# Substitutions in an antibody against ferrous iron transport protein A

The target was ferrous iron transport protein A from Oscillospiraceae: MWAEQSVTGRANPAPIGGVIPLAMADAGVEMQVMSVKGKEDTKRFLETLGFTKGSEVSVVNRMGGNVIVRVKESRVAISQSMAAKILCCGKE

The starting antibody Fv, numbered sequentially along each chain, was: VH: QVQLQQSGAELMKPGASVKISCKATGYTFTNYFMEWVKQRPGHGLEWIGEILMEDGEAHYNEKFKGKATFTADKSSNTAYMQLSSLTSEDSAVYYCARDDYTSYSYFAYWGQGTSVTVSS VL: DIKMTQSPSSMYASLGERVTITCKASQDIGSLLNWFQQKPGKSPKTLIYRAKYLADGVPSRFSGSGSGQDYSLTISSLEYEDMGIYYCLQYYTDPYTFGSGTKLEIK

Here is the predicted structure of the unmutated complex.
Amino acid sequence: MWAEQSVTGRANPAPIGGVIPLAMADAGVEMQVMSVKGKEDTKRFLETLGFTKGSEVSVVNRMGGNVIVRVKESRVAISQSMAAKILCCGKE
Amino acid sequence: QVQLQQSGAELMKPGASVKISCKATGYTFTNYFMEWVKQRPGHGLEWIGEILMEDGEAHYNEKFKGKATFTADKSSNTAYMQLSSLTSEDSAVYYCARDDYTSYSYFAYWGQGTSVTVSS
Amino acid sequence: DIKMTQSPSSMYASLGERVTITCKASQDIGSLLNWFQQKPGKSPKTLIYRAKYLADGVPSRFSGSGSGQDYSLTISSLEYEDMGIYYCLQYYTDPYTFGSGTKLEIK
Repeated sequence: MWAEQSVTGRANPAPIGGVIPLAMADAGVEMQVMSVKGKEDTKRFLETLGFTKGSEVSVVNRMGGNVIVRVKESRVAISQSMAAKILCCGKE
Repeated sequence: QVQLQQSGAELMKPGASVKISCKATGYTFTNYFMEWVKQRPGHGLEWIGEILMEDGEAHYNEKFKGKATFTADKSSNTAYMQLSSLTSEDSAVYYCARDDYTSYSYFAYWGQGTSVTVSS
Repeated sequence: DIKMTQSPSSMYASLGERVTITCKASQDIGSLLNWFQQKPGKSPKTLIYRAKYLADGVPSRFSGSGSGQDYSLTISSLEYEDMGIYYCLQYYTDPYTFGSGTKLEIK
């Protein structure tokens, strides 16, 4: 957890036009994927899970070293470092 | 407050390699990207690439593949960039930069720069 | 690669004058654009992030605007300390690319 116990609920929600890595998002905040960072293999992997530009996304919960994410119609578990590579903005 | 301290200036010969360090202080959080930027007189600024400190995964601008190699030591919150097979084209000031996600500011903190001079 | 066309490459302006610098991206970059100021001998300093948000500690005479492909940085009333080179940066897609810079000099 890159911020102590406050990561899951302590980062401010992204404002209109704000961009935040999915790893920093509060649970339950509806967002859209803006872009995915990382090596081509990493980008391709995240895209196969549904993390593509415009995809609706939200953090459901955090469990161990993983972030449970709703992306489009699916729930997936990804590591915090993978979630840091997904840049999101608010859906407003 | 986050500060980025880079290693000192380097005078190098062609064909050598150099390793530049960038230490972040004021915060121990490691799940962030460290960016690397090159500035040559008359050529502006070029993005070299980035490394996620938490897992050490690096991604490079295609122009710099084979030239630059990034590593990270998250226990000391220090990023490194190695430049190989130096030529006069590598003479530049090199910056590290870091995002600040709490203020939604990308490239928020810049190191002081490391001058690399390659002379014959 | 996204090309960032920055205009003008250099300019002279008087104290108190309104100054506008532009960047045009070769494609829509979703307002993922920063403006930086670099004074002689110094590292770049972030002025504006995400096209329009003023960074902490930056004077309110600086503002940013634009969307899509077209972006502007405005200094409402030029001061001596504003001399330097101004750069835009897109971070929408890699490789991230900078504009070529605008050198602002005071008459």

All structures and effects on binding were computed, and none was tested experimentally.

## Step 1: heavy-chain N31→F

The N31→F substitution reduced predicted affinity relative to the starting design, our template. In CDR-H1, asparagine had hydrogen-bonded to the backbone of target Q80. Phenylalanine's side chain cannot make that bond, although the variant could not be placed reliably enough to show the consequences.

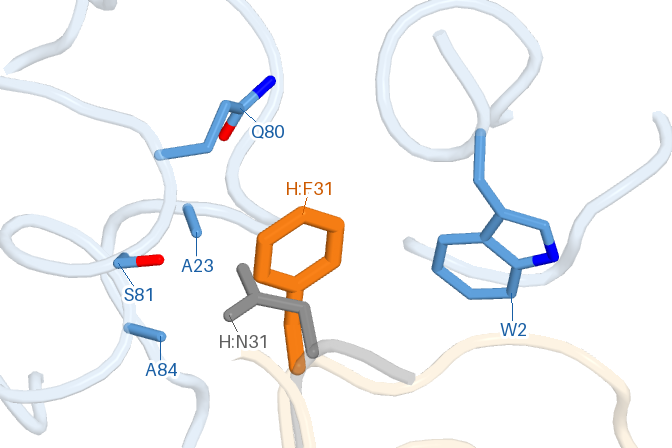
Heavy-chain N31→F near target A23, Q80 and A84, with the old side chain gray, the new one orange and target residues blue. Each close-up shows one of several predicted models, with close polar atoms joined by dashes; a bond that most other predictions lack is treated as absent in the text.

## Step 2: heavy-chain F33→L + Y101→W

The predicted effect of F33→L + Y101→W, judged against the template, was a large reduction in binding. Heavy-chain F33 had rested against target K37 and K85, and heavy-chain Y101 against target P21 and M24. No dependable complex emerged, and neither substitution could be blamed alone.

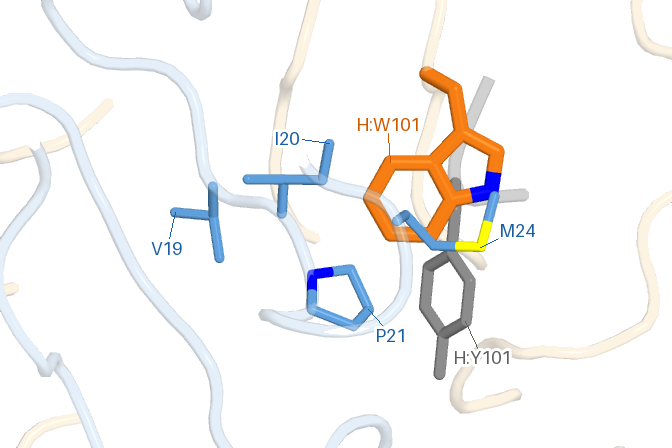
Heavy-chain Y101→W beside target V19, I20, P21 and M24.

## Step 3: heavy-chain N31→D

Against the template, the N31→D variant lost heavily on predicted affinity. Aspartate resembles asparagine in shape but lacks its hydrogen-bond donor, which may have mattered at target Q80's backbone. The new contacts remained uncertain.

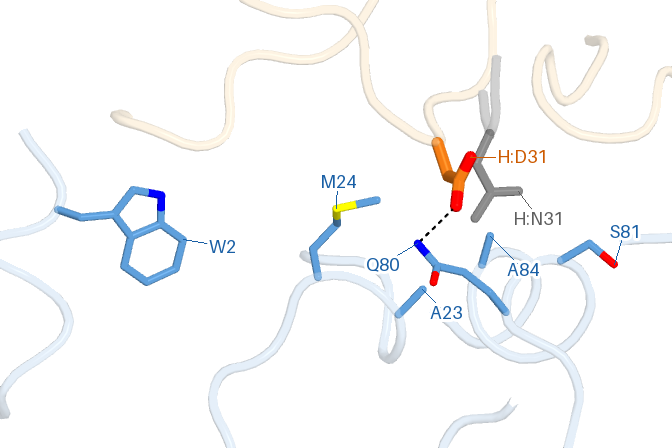
Heavy-chain N31→D near target A23, M24 and Q80.

## Step 4: heavy-chain Y101→H + light-chain G30→M

With Y101→H + G30→M, computed affinity worsened sharply. The pair shrank the ring facing target P21 and M24 and added bulk in CDR-L1, where glycine had made no lasting contact. The binding geometry was unresolved, and the two effects were inseparable.

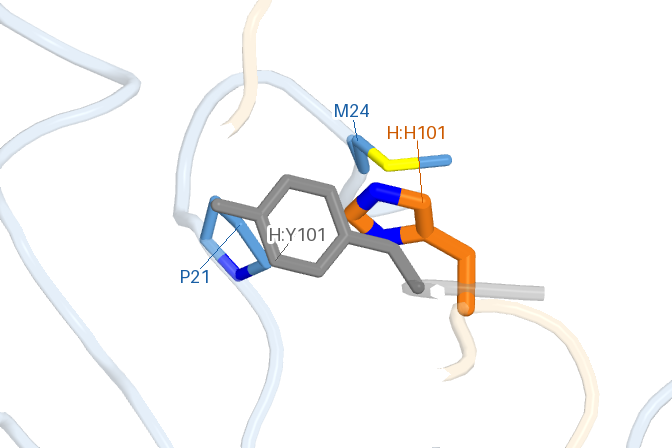
Heavy-chain Y101→H beside target P21 and M24.

## Step 5: heavy-chain E57→L + light-chain Y92→L

The E57→L + Y92→L variant was predicted to bind far less tightly than the template. Heavy-chain E57 had formed a salt bridge with target K85 and a hydrogen bond with target T42, while light-chain Y92 had hydrogen-bonded to target K53. Leucine side chains can supply none of these, a plausible explanation, though no reliable structure supported it.

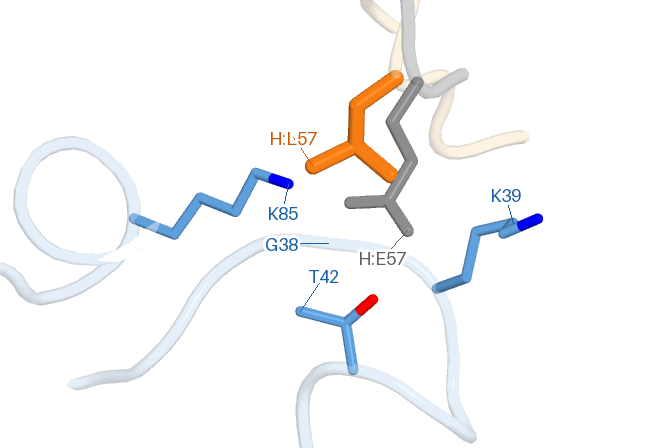
Heavy-chain E57→L, overlaid on the earlier pose, with target G38, K39, T42 and K85.

## Step 6: heavy-chain D55→S

Predicted binding under D55→S was roughly preserved, and the template stayed unchanged. Serine gave up this CDR-H2 aspartate's hydrogen bond to target S81 and salt bridge to target K85. The antibody shifted, however, and heavy-chain E57 picked up a bond to that same S81, perhaps compensating.

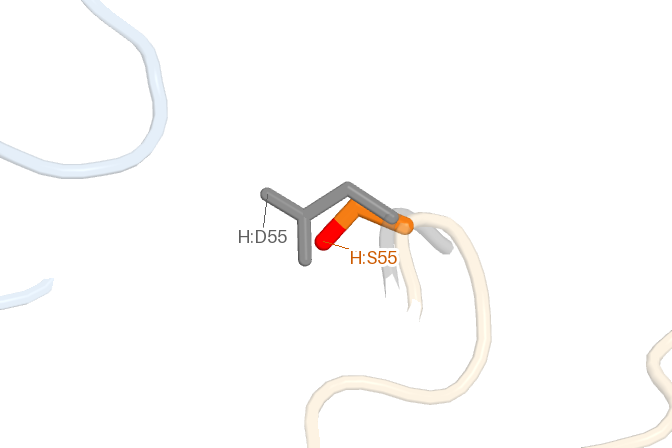
Heavy-chain D55→S, with the old binder overlaid on the new pose.

## Step 7: heavy-chain E50→D

The E50→D substitution enhanced predicted affinity, and this variant became the template. The shorter CDR-H2 acid kept its salt bridge with target K37 as the antibody repositioned. Heavy-chain Y106 gained a hydrogen bond to that lysine, and light-chain R50 reached target C89 and the I16 backbone. These gains may have outweighed the lost side-chain bond from light-chain Y92 to target K53.

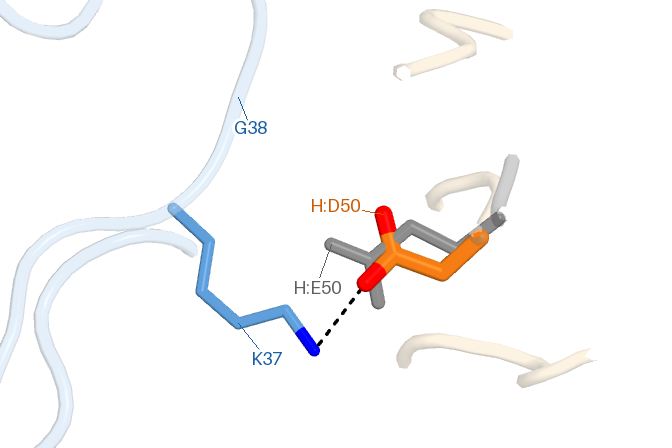
Heavy-chain E50→D beside target K37 and G38.

## Step 8: light-chain Y92→K

The modeled effect of Y92→K, judged against the new template, was a reduction in binding. The CDR-L3 tyrosine had lain against target K53 and bonded to it through its own backbone. Lysine held no stable contact, possibly because like charges repel.

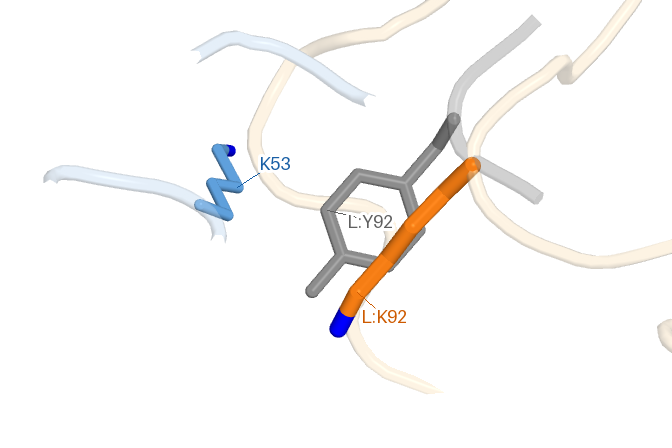
Light-chain Y92→K beside target K53.

## Step 9: heavy-chain D50→E + E57→D

Against the template, the D50→E + E57→D variant lost on predicted affinity. Both acids kept their salt bridges, to target K37 and K85 respectively, but light-chain R50 lost its bond to target I16. Undoing step 7 plausibly contributed, so the shorter acid at heavy-chain position 57 could not be judged separately.

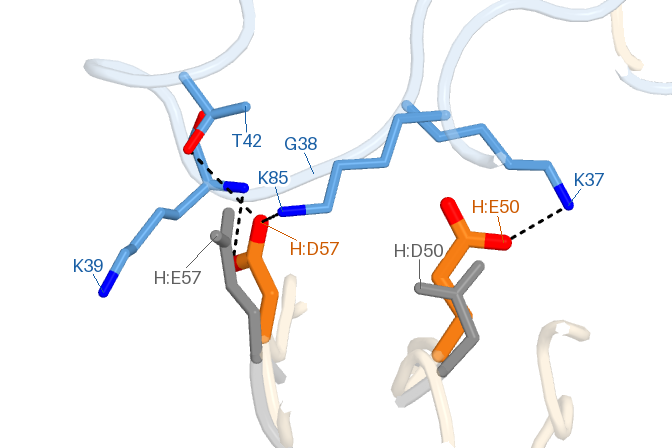
Heavy-chain D50→E + E57→D with target K37, K39, T42 and K85.

## Step 10: light-chain D94→S

With D94→S, computed affinity worsened greatly. The CDR-L3 aspartate had paired with target K43, and neutral serine cannot form a salt bridge. The variant's placement was uncertain, but so large a loss from one substitution suggested that this charge pair mattered.

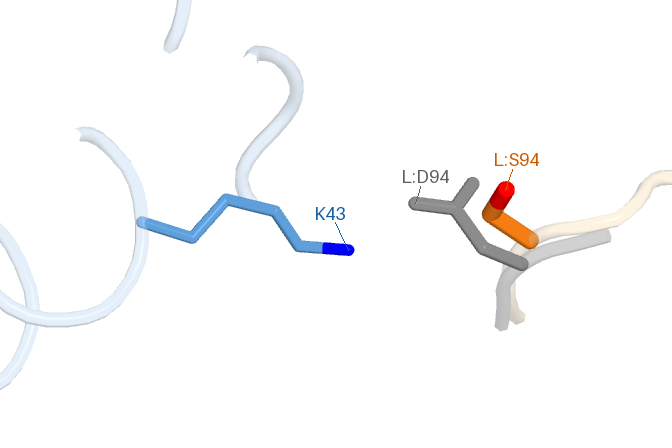
Light-chain D94→S beside target K43.

## Step 11: heavy-chain D55→W

The D55→W variant was expected to bind less tightly than the template. Tryptophan exchanged polar bonds with target S81 and K85 for contact with target Q80. The antibody moved, and heavy-chain F33 left target K37 and K85. Serine had been tolerated on the earlier template despite similar losses, so bulk may have been the difficulty.

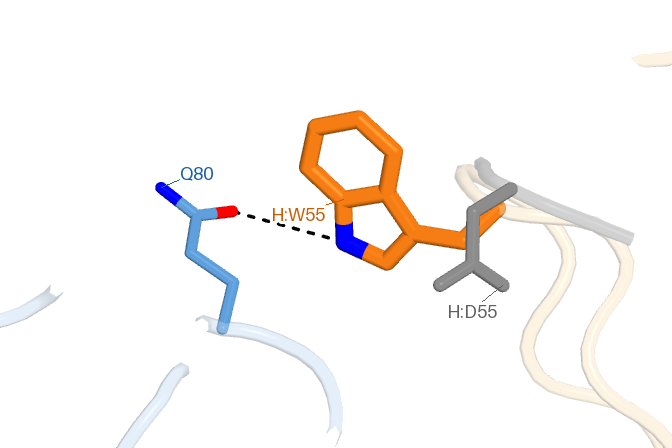
Heavy-chain D55→W near target Q80, with the old binder overlaid on the new pose.

## Step 12: light-chain Y92→F

Predicted binding under Y92→F was impaired. Without its hydroxyl, the residue only grazed target K53, and heavy-chain H59 also lost a bond to target G38's backbone. An aromatic ring alone was apparently insufficient here.

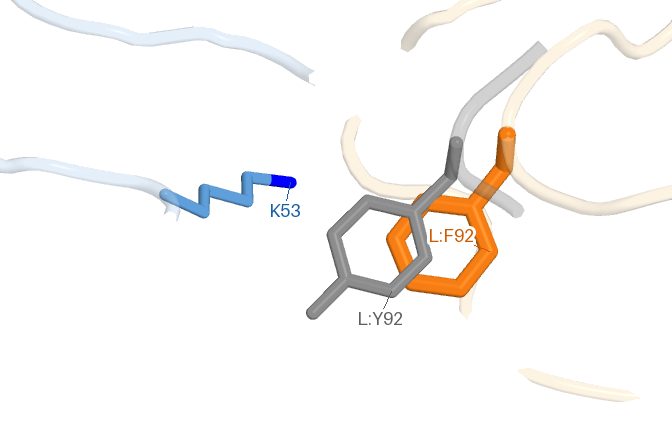
Light-chain Y92→F beside target K53.

## Step 13: heavy-chain N31→D

The N31→D substitution reduced predicted affinity on this template too. The hydrogen bond to target Q80 dwindled to a faint contact, and bonds elsewhere to target K37, I16 and K53 disappeared. This fitted a preference for the neutral amide.

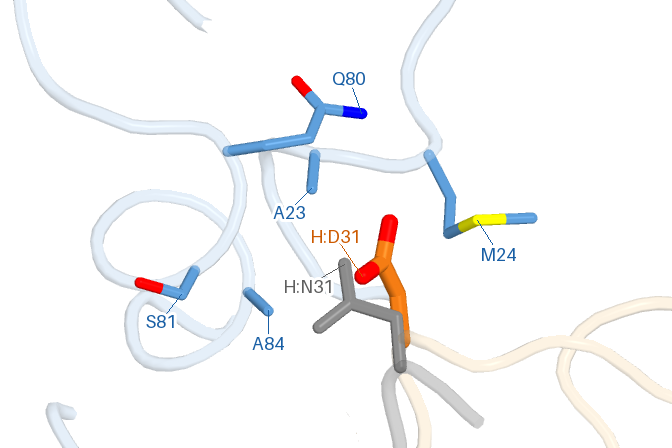
Heavy-chain N31→D near target Q80, S81 and A84.

## Step 14: light-chain Y91→I

The computed effect of Y91→I on binding was about neutral, and it was not carried forward. The CDR-L3 tyrosine had only brushed target M34, and isoleucine made no persistent contact, so there was probably little to lose.

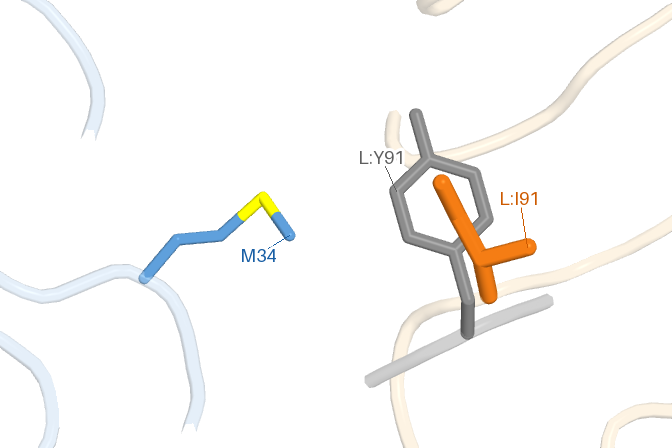
Light-chain Y91→I near target M34.

## Step 15: heavy-chain Y104→H + light-chain Y92→N

The Y104→H + Y92→N variant won on predicted affinity and became the template. In CDR-H3, histidine kept tyrosine's contacts with target P15, G18 and I20, while a bond to target N12's backbone gave way to a backbone-to-backbone bond with target V19. Light-chain N92 kept its backbone bond to target K53 and replaced ring packing with a side-chain hydrogen bond. Either substitution, or both, could have supplied the gain.

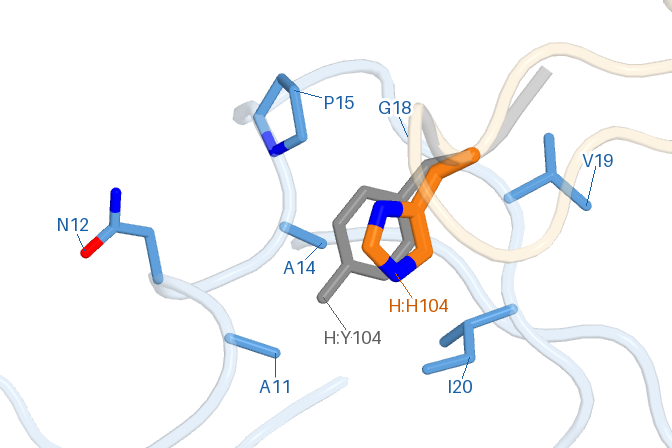
Heavy-chain Y104→H among target N12, P15, G18, V19 and I20.

## Step 16: heavy-chain H104→L + light-chain L32→A

With H104→L + L32→A, modeled affinity worsened. Heavy-chain L104 retained most of histidine's contacts, including the backbone bond, whereas light-chain A32 scarcely reached target M34, which the original leucine had covered. Lost hydrophobic packing was a plausible cause, though it was not isolated.

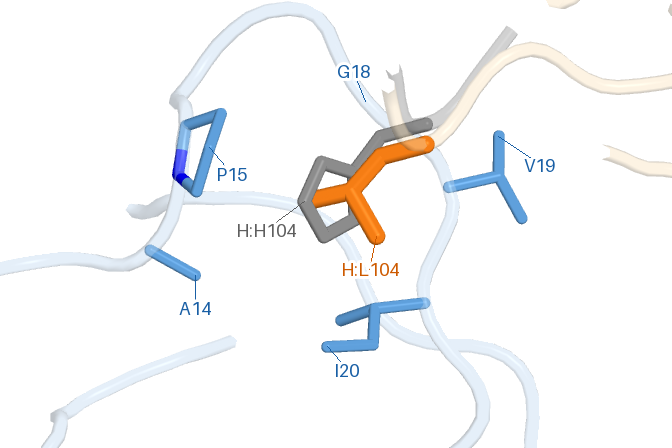
Heavy-chain H104→L among target P15, G18, V19 and I20.

## Step 17: heavy-chain Y101→E

The Y101→E variant was predicted to bind far more tightly than the template, and replaced it. The CDR-H3 tyrosine had touched target M24, yet glutamate held no lasting contact, so its own interactions did not explain the gain. Heavy-chain N31 traded its bond to target Q80 for packing against target A23 and M24, and heavy-chain Y32 met target P21. Removing the ring may have let CDR-H1 settle onto this nonpolar patch.

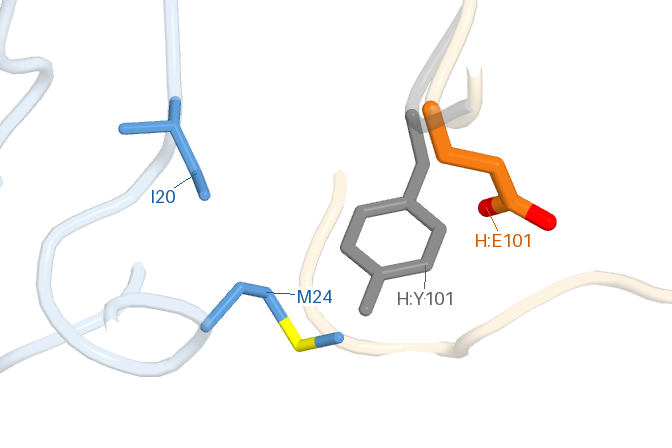
Heavy-chain Y101→E near target I20 and M24.

## Heavy-chain E50→D + Y101→E + Y104→H + light-chain Y92→N

The best design carried these four substitutions, had a confidently modeled interface and far exceeded the start in predicted binding: VH: QVQLQQSGAELMKPGASVKISCKATGYTFTNYFMEWVKQRPGHGLEWIGDILMEDGEAHYNEKFKGKATFTADKSSNTAYMQLSSLTSEDSAVYYCARDDETSHSYFAYWGQGTSVTVSS VL: DIKMTQSPSSMYASLGERVTITCKASQDIGSLLNWFQQKPGKSPKTLIYRAKYLADGVPSRFSGSGSGQDYSLTISSLEYEDMGIYYCLQYNTDPYTFGSGTKLEIK

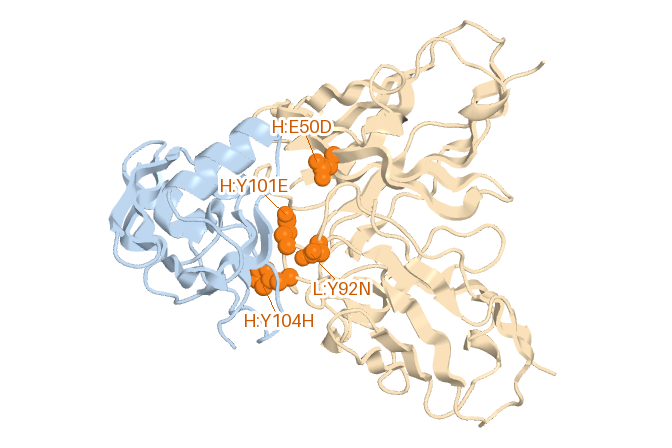
The whole final complex, with the target pale blue, the binder pale orange and substituted side chains as orange spheres.

So what did this target want? The predictions favored acids facing its lysines: heavy-chain E35 and the short D50 at target K37, heavy-chain E57 and the more dispensable D55 at target K85, and light-chain D94 at target K43. They favored a neutral polar side chain at light-chain position 92, opposite target K53, and asparagine at heavy-chain position 31.

Packing completed the modeled interface. CDR-H1 covered target P21, A23 and M24, heavy-chain F33 lay against target K37 and K85, heavy-chain H104 followed the target loop around V19, and heavy-chain Y106 and light-chain L32 met target M34. At heavy-chain position 101, glutamate was favored over tyrosine.

The predictions argued against removing light-chain D94's charge, placing lysine or phenylalanine at light-chain position 92, and introducing tryptophan at heavy-chain position 55 or aspartate or phenylalanine at heavy-chain position 31.